# Substitutions in a nanobody against a RelE/StbE toxin

The target was an addiction module toxin of the RelE/StbE family from Bacillota. Its site spanned helix, strand and loop residues, mixing nonpolar and charged side chains.

Target sequence: MKYKIRINPMAIADVQEIKTYIAEDNPEAAIQMGAVIYSKIENLADFPEMGVSLGAKINLKTDYRFLVCGAYLVFYKIEGEFVSVYRILNGARDYLTVLFSEESSEN

Starting nanobody (VHH): EVQLVESGGGLVQPGGSLTLSCAASGFTISTALMAWYRQAPGKKRELVAYIKSDGSTGNMKSVKGRFTISRDNAKNSVYLQMNSLRAEDTAVYYCAAEDFSRATEYWGQGTLVTVSS

Folding the sequences together gives this model.
């Protein structure tokens, strides 16, 4: 079974923010990072369980999983026939606060 | 310096077997997701198999039952046992690591597997 990928608008904005940050120094690296992030997301259609289970790591009841992509973590959930990508955040950031404050839509 | 060094590739006849090895240095694989990717001529690089730090695995459908990924944390190494090889398995095979604790990923240079009669 191949899952359908859907990407939350917040995660799309996260990618744009990452690309803007990198492009300040290297516009071509920014384009490549965007492509790599989306390629990793596409793998989830066939390998939805590949990501690390966040709930097991922090001993909380949550369905979040994540992938590593460079310095960034791609947070997603398996929801029925979909893989839903929620956020793409720097791994050095306080991403738990960001994830569990899902109503935070600040740019 | 982090390095992933693949070995064990070569020429093999259809139906044959090979074991690929990936030796890691400069970091400890025990906390990493380790994976094998492959890229055949004219095709996109594709994920073949992964093994998580807790030992759980996944395989692409076309290799399920034929390929087995394993890890040996004491030797800091990952293996891909490839059985019942087919011509379509011909590709350059790459070892990759996703290290959550460092929020980074590493790639090997690849090893060529050719399946031909």

In the starting model, binder L33, L47 and Y50 gathered around target M50, with the latter two also meeting target F47. CDR3 lay against target K40, F66 and V68.

All structures, and all gains and losses in binding, were computed estimates rather than measurements. Each variant was built on and compared with the best design so far, called the template.

## 1. Y50K/E98I

Y50K/E98I sharply reduced predicted binding. Binder Y50 had rested on target F47 and M50, while binder E98 had formed a salt bridge with target K40 and a hydrogen bond to the V68 backbone. Lysine lacks the ring and isoleucine the carboxylate, but the variant could not be placed reliably, and neither loss could be singled out.

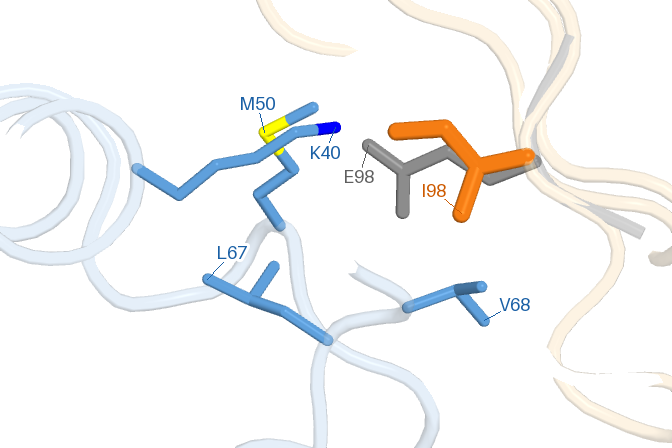
E98I overlaid on the template's pose, with the old side chain gray, the new one orange, and target K40, M50, L67 and V68 blue. Throughout, dashed lines are the polar contacts of just the one model drawn; the text follows the consensus of the predictions, so the two can differ.

## 2. Y50R

Y50R alone ranked far worse than the template. No dependable binding mode emerged. The nonpolar surface of target F47 and M50 probably suited a flat aromatic ring much better than a flexible, charged side chain that is costly to remove from water.

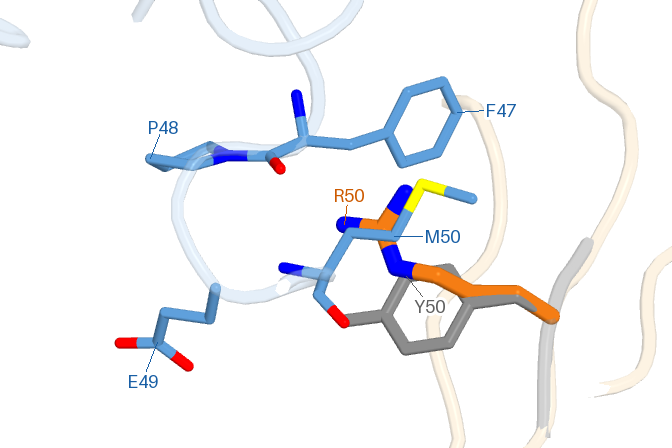
Y50R overlaid on the template's pose, beside target F47, P48, E49 and M50.

## 3. L33T/E98W

L33T/E98W scored far below the template, and its placement was uncertain. Threonine offered less nonpolar surface for target M50, while bulky tryptophan could not replace the salt bridge to target K40. Either might have caused the drop.

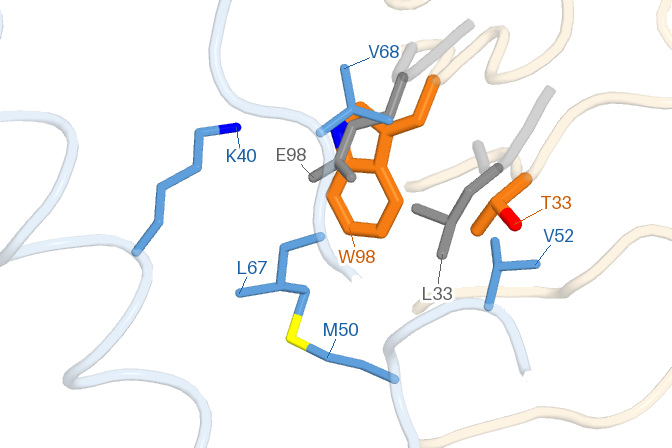
L33T and E98W with target K40, M50, V52, L67 and V68.

## 4. K52F/T104R

With K52F/T104R, predicted binding fell steeply. Binder K52 had hydrogen-bonded to the backbone of target E49 and G51, whereas binder T104 had only grazed target V68 and G70. The lysine had more to lose, though no trustworthy complex was available to show what changed.

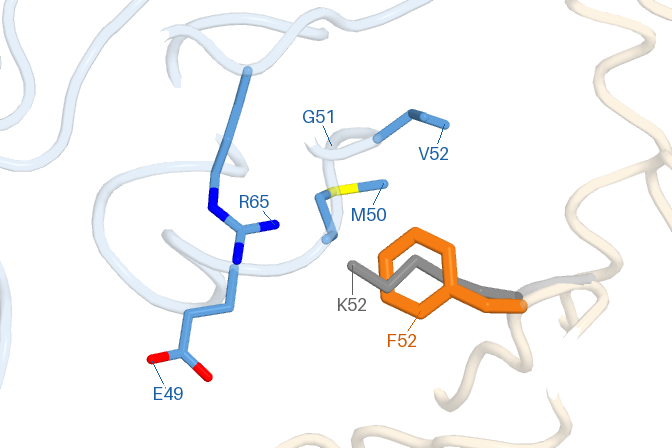
K52F beside target E49, M50, G51, V52 and R65.

## 5. K52F

K52F by itself also ranked far worse, so the drop did not require T104R. The binding mode was again unresolved. Phenylalanine removed a like charge near target R65, but its side chain cannot donate hydrogen bonds. The bonds to the target backbone apparently outweighed any repulsion.

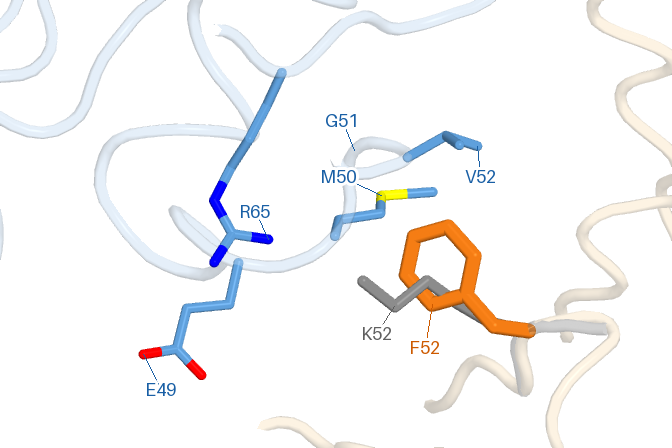
K52F overlaid on the template's pose, near target E49, G51 and R65.

## 6. S53D/T104N

S53D/T104N improved predicted binding and became the template. Binder S53 had lacked a steady partner, whereas D53 formed a salt bridge with target K57. Binder N104 skimmed target V68 and G70 as threonine had, and binder A103 gained contact with target G91. The new charge pair was the likeliest explanation, although it was not tested alone.

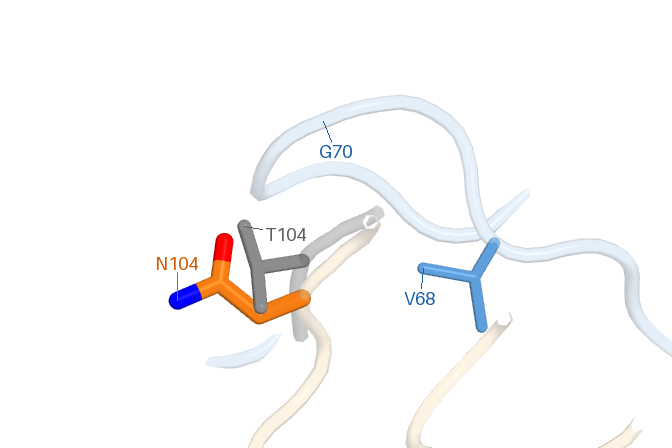
T104N beside target V68 and G70.

## 7. Y50D/F100N

Y50D/F100N scored far below the new template and gave no convincing complex. Binder Y50 had covered target F47 and M50, and binder F100 had leaned on target K57 and F66. Exchanging both rings for small polar groups presumably stripped away much of that packing.

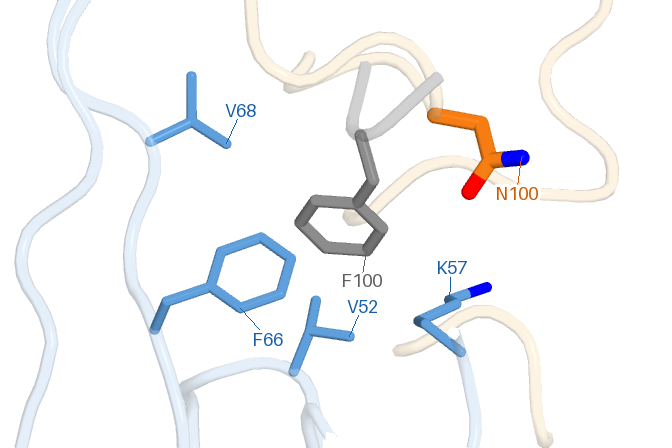
F100N overlaid on the template's pose, among target V52, K57, F66 and V68.

## 8. N59M/N104L

N59M/N104L ranked better, and both substitutions were carried forward. Binder position 59 only brushed target F47 before and after, but L104 now packed against target A71. Nearby, binder E105 gained packing and a backbone-to-backbone hydrogen bond with target G70, while binder K52 lost its packing on target M50. Leucine may have settled CDR3 against the target loop, though a contribution from M59 could not be excluded.

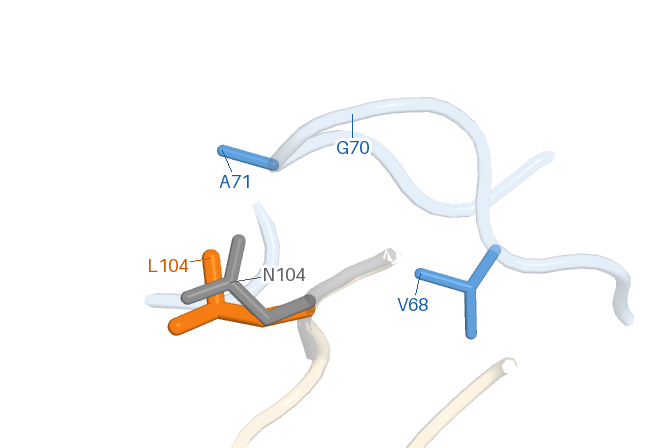
N104L with target V68, G70 and A71.

## 9. Y50T/L104Y

Y50T/L104Y greatly reduced predicted binding. Binder T50 scarcely reached target F47 and M50, and Y104 gave up leucine's contact with target A71. Binder L47 gained target N43, but L33 lost target M50, A103 lost target G91, and E98 lost its hydrogen bond to target V68. The pair seemed to loosen the fit well beyond the substituted positions.

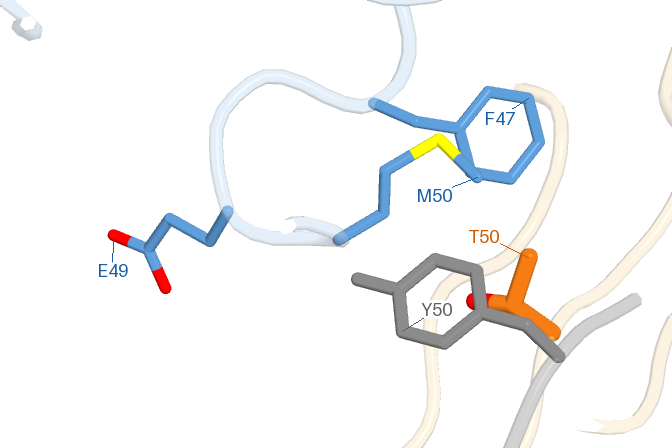
Y50T beside target F47, E49 and M50.

## 10. D53R/E105D

The D53R/E105D variant ranked far worse. Reversing the charge at binder position 53 removed the salt bridge to target K57. Binder D105 still paired with target K40 but lost glutamate's packing on target C69 and G70 and its hydrogen bonds to G70. Binder A103 and L104 also lost their packing, and gains at L47 and K52 did not compensate. Side-chain length may therefore have mattered alongside charge.

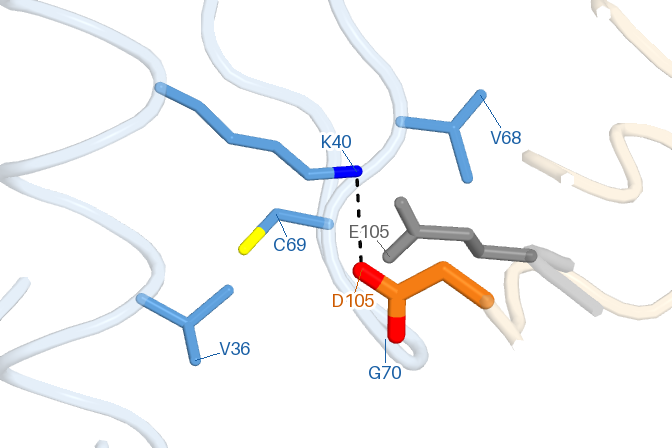
E105D with target V36, K40, V68, C69 and G70.

## 11. T31D

T31D scored above the template and replaced it. Binder T31 had made no lasting contact, whereas D31 formed a salt bridge with target K57, already the partner of binder D53. This single substitution suggested that the lysine could usefully engage acids from both CDR1 and CDR2.

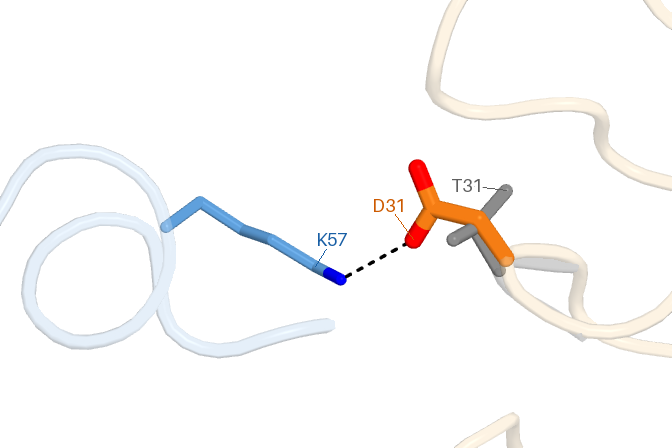
T31D beside target K57.

## 12. Y50N/F100W

Predicted binding was much reduced by Y50N/F100W, and the nanobody had no well-defined position. Asparagine removed the ring that had covered target F47 and M50. Binder F100 had fitted among target V52, K57, F66 and V68, where tryptophan may have been too large, although losing Y50 could have been enough.

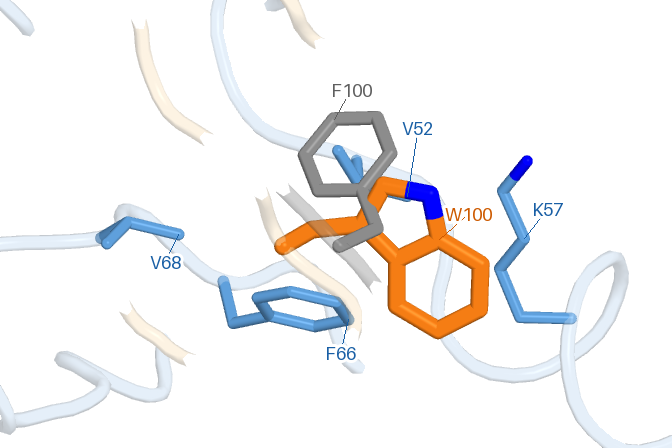
F100W among target V52, K57, F66 and V68.

## 13. L33I

L33I ranked far worse than the template. Binder I33 kept the contact with target M50 and added V52, so local packing did not explain the result. Elsewhere, binder D31 lost its bridge to target K57, F100 lost target V68, and E105 lost target C69. Isoleucine branches closer to the backbone than leucine and may have shifted the surrounding loops.

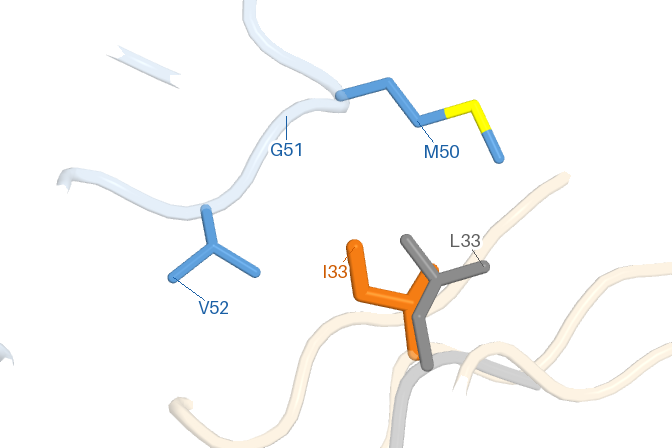
L33I with target M50, G51 and V52.

## 14. D53N/E98D

D53N/E98D brought a large reduction in predicted binding. Neutral N53 no longer paired with target K57, and binder D31 lost its bridge too. Binder D98 retained the salt bridge to target K40 and packing on V68 but lost the backbone hydrogen bond, plausibly through shorter reach. Binder E105 also stopped packing against target C69 and G70.

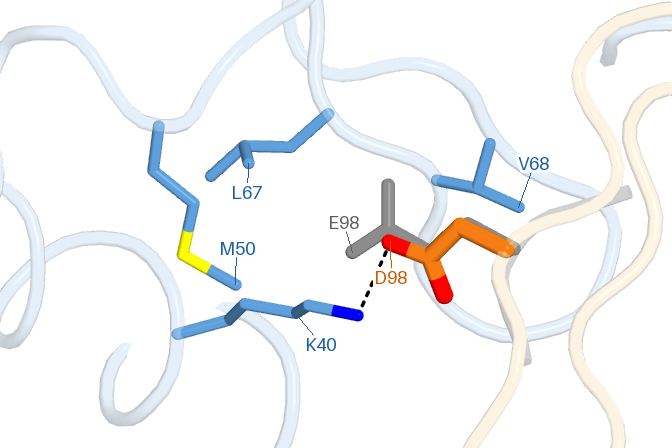
E98D with target K40, M50, L67 and V68.

## 15. D31M/F100T

D31M/F100T scored below the template. Binder M31 could not keep the salt bridge to target K57. The smaller T100 still met target V52 and F66 but no longer K57 or V68, while binder A103 picked up target L73. Lost charge pairing, thinner packing or both could have been responsible.

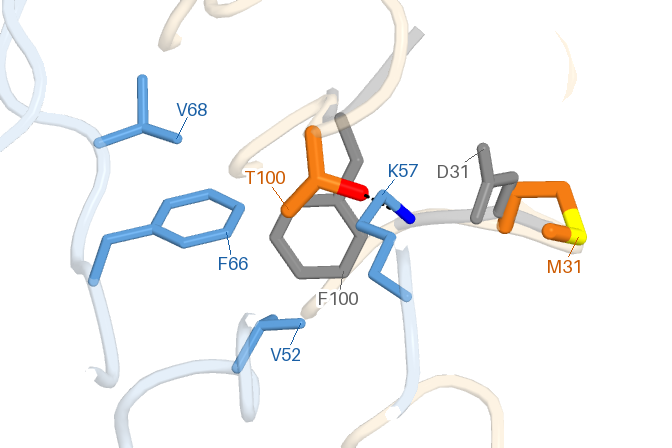
D31M and F100T with target V52, K57, F66 and V68.

## 16. L104Q/E105L

L104Q/E105L ranked far worse. Binder Q104 lost the packing on target A71, and L105 made only glancing contacts where glutamate had bridged to target K40 and hydrogen-bonded to G70. Binder D31 and A103 also parted from target K57 and G91, respectively. The site appeared to prefer a nonpolar residue followed by an acid here.

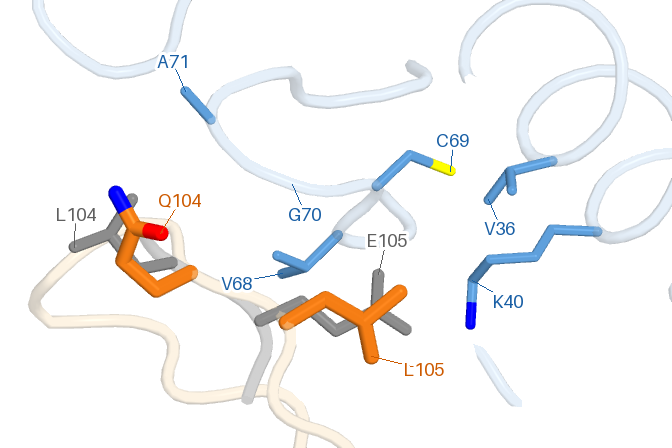
L104Q and E105L with target K40, V68, C69, G70 and A71.

## The best design and what the predictions favored

Variant 11 was the best overall. It carried T31D/S53D/N59M/T104L, ranked far better than the start, and had a confidently predicted interface.

Final nanobody: EVQLVESGGGLVQPGGSLTLSCAASGFTISDALMAWYRQAPGKKRELVAYIKDDGSTGMMKSVKGRFTISRDNAKNSVYLQMNSLRAEDTAVYYCAAEDFSRALEYWGQGTLVTVSS

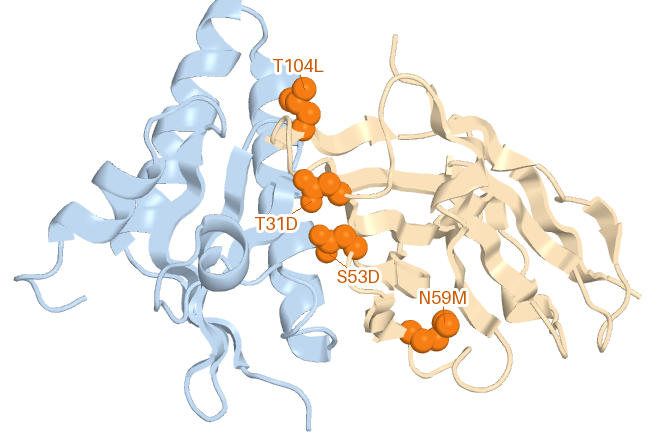
The final complex, with the target pale blue, the binder pale orange, and side chains that differ from the start as orange spheres.

The predictions favored nonpolar cover for two target patches: binder L33, L47 and aromatic Y50 around target F47 and M50, and binder F100 against target V52, F66 and V68. Leucine at binder position 104 extended the packing to target A71, while M59 had no clear role.

Around this core, they favored complementary charges. Aspartates at binder positions 31 and 53 faced target K57, and binder K44, never varied, paired with target E42. Glutamates at binder positions 98 and 105 engaged both target K40 and the target backbone, and binder K52 donated hydrogen bonds to the backbone of target E49 and G51.

The clearest things to avoid, each tested alone, were arginine in place of Y50, phenylalanine in place of K52, and isoleucine in place of L33. Paired substitutions also argued, less directly, against replacing F100 or L104, removing the interface acids, or shortening either glutamate. Predicted binding to this target appeared to depend on side-chain shape and reach as well as charge and hydrophobicity.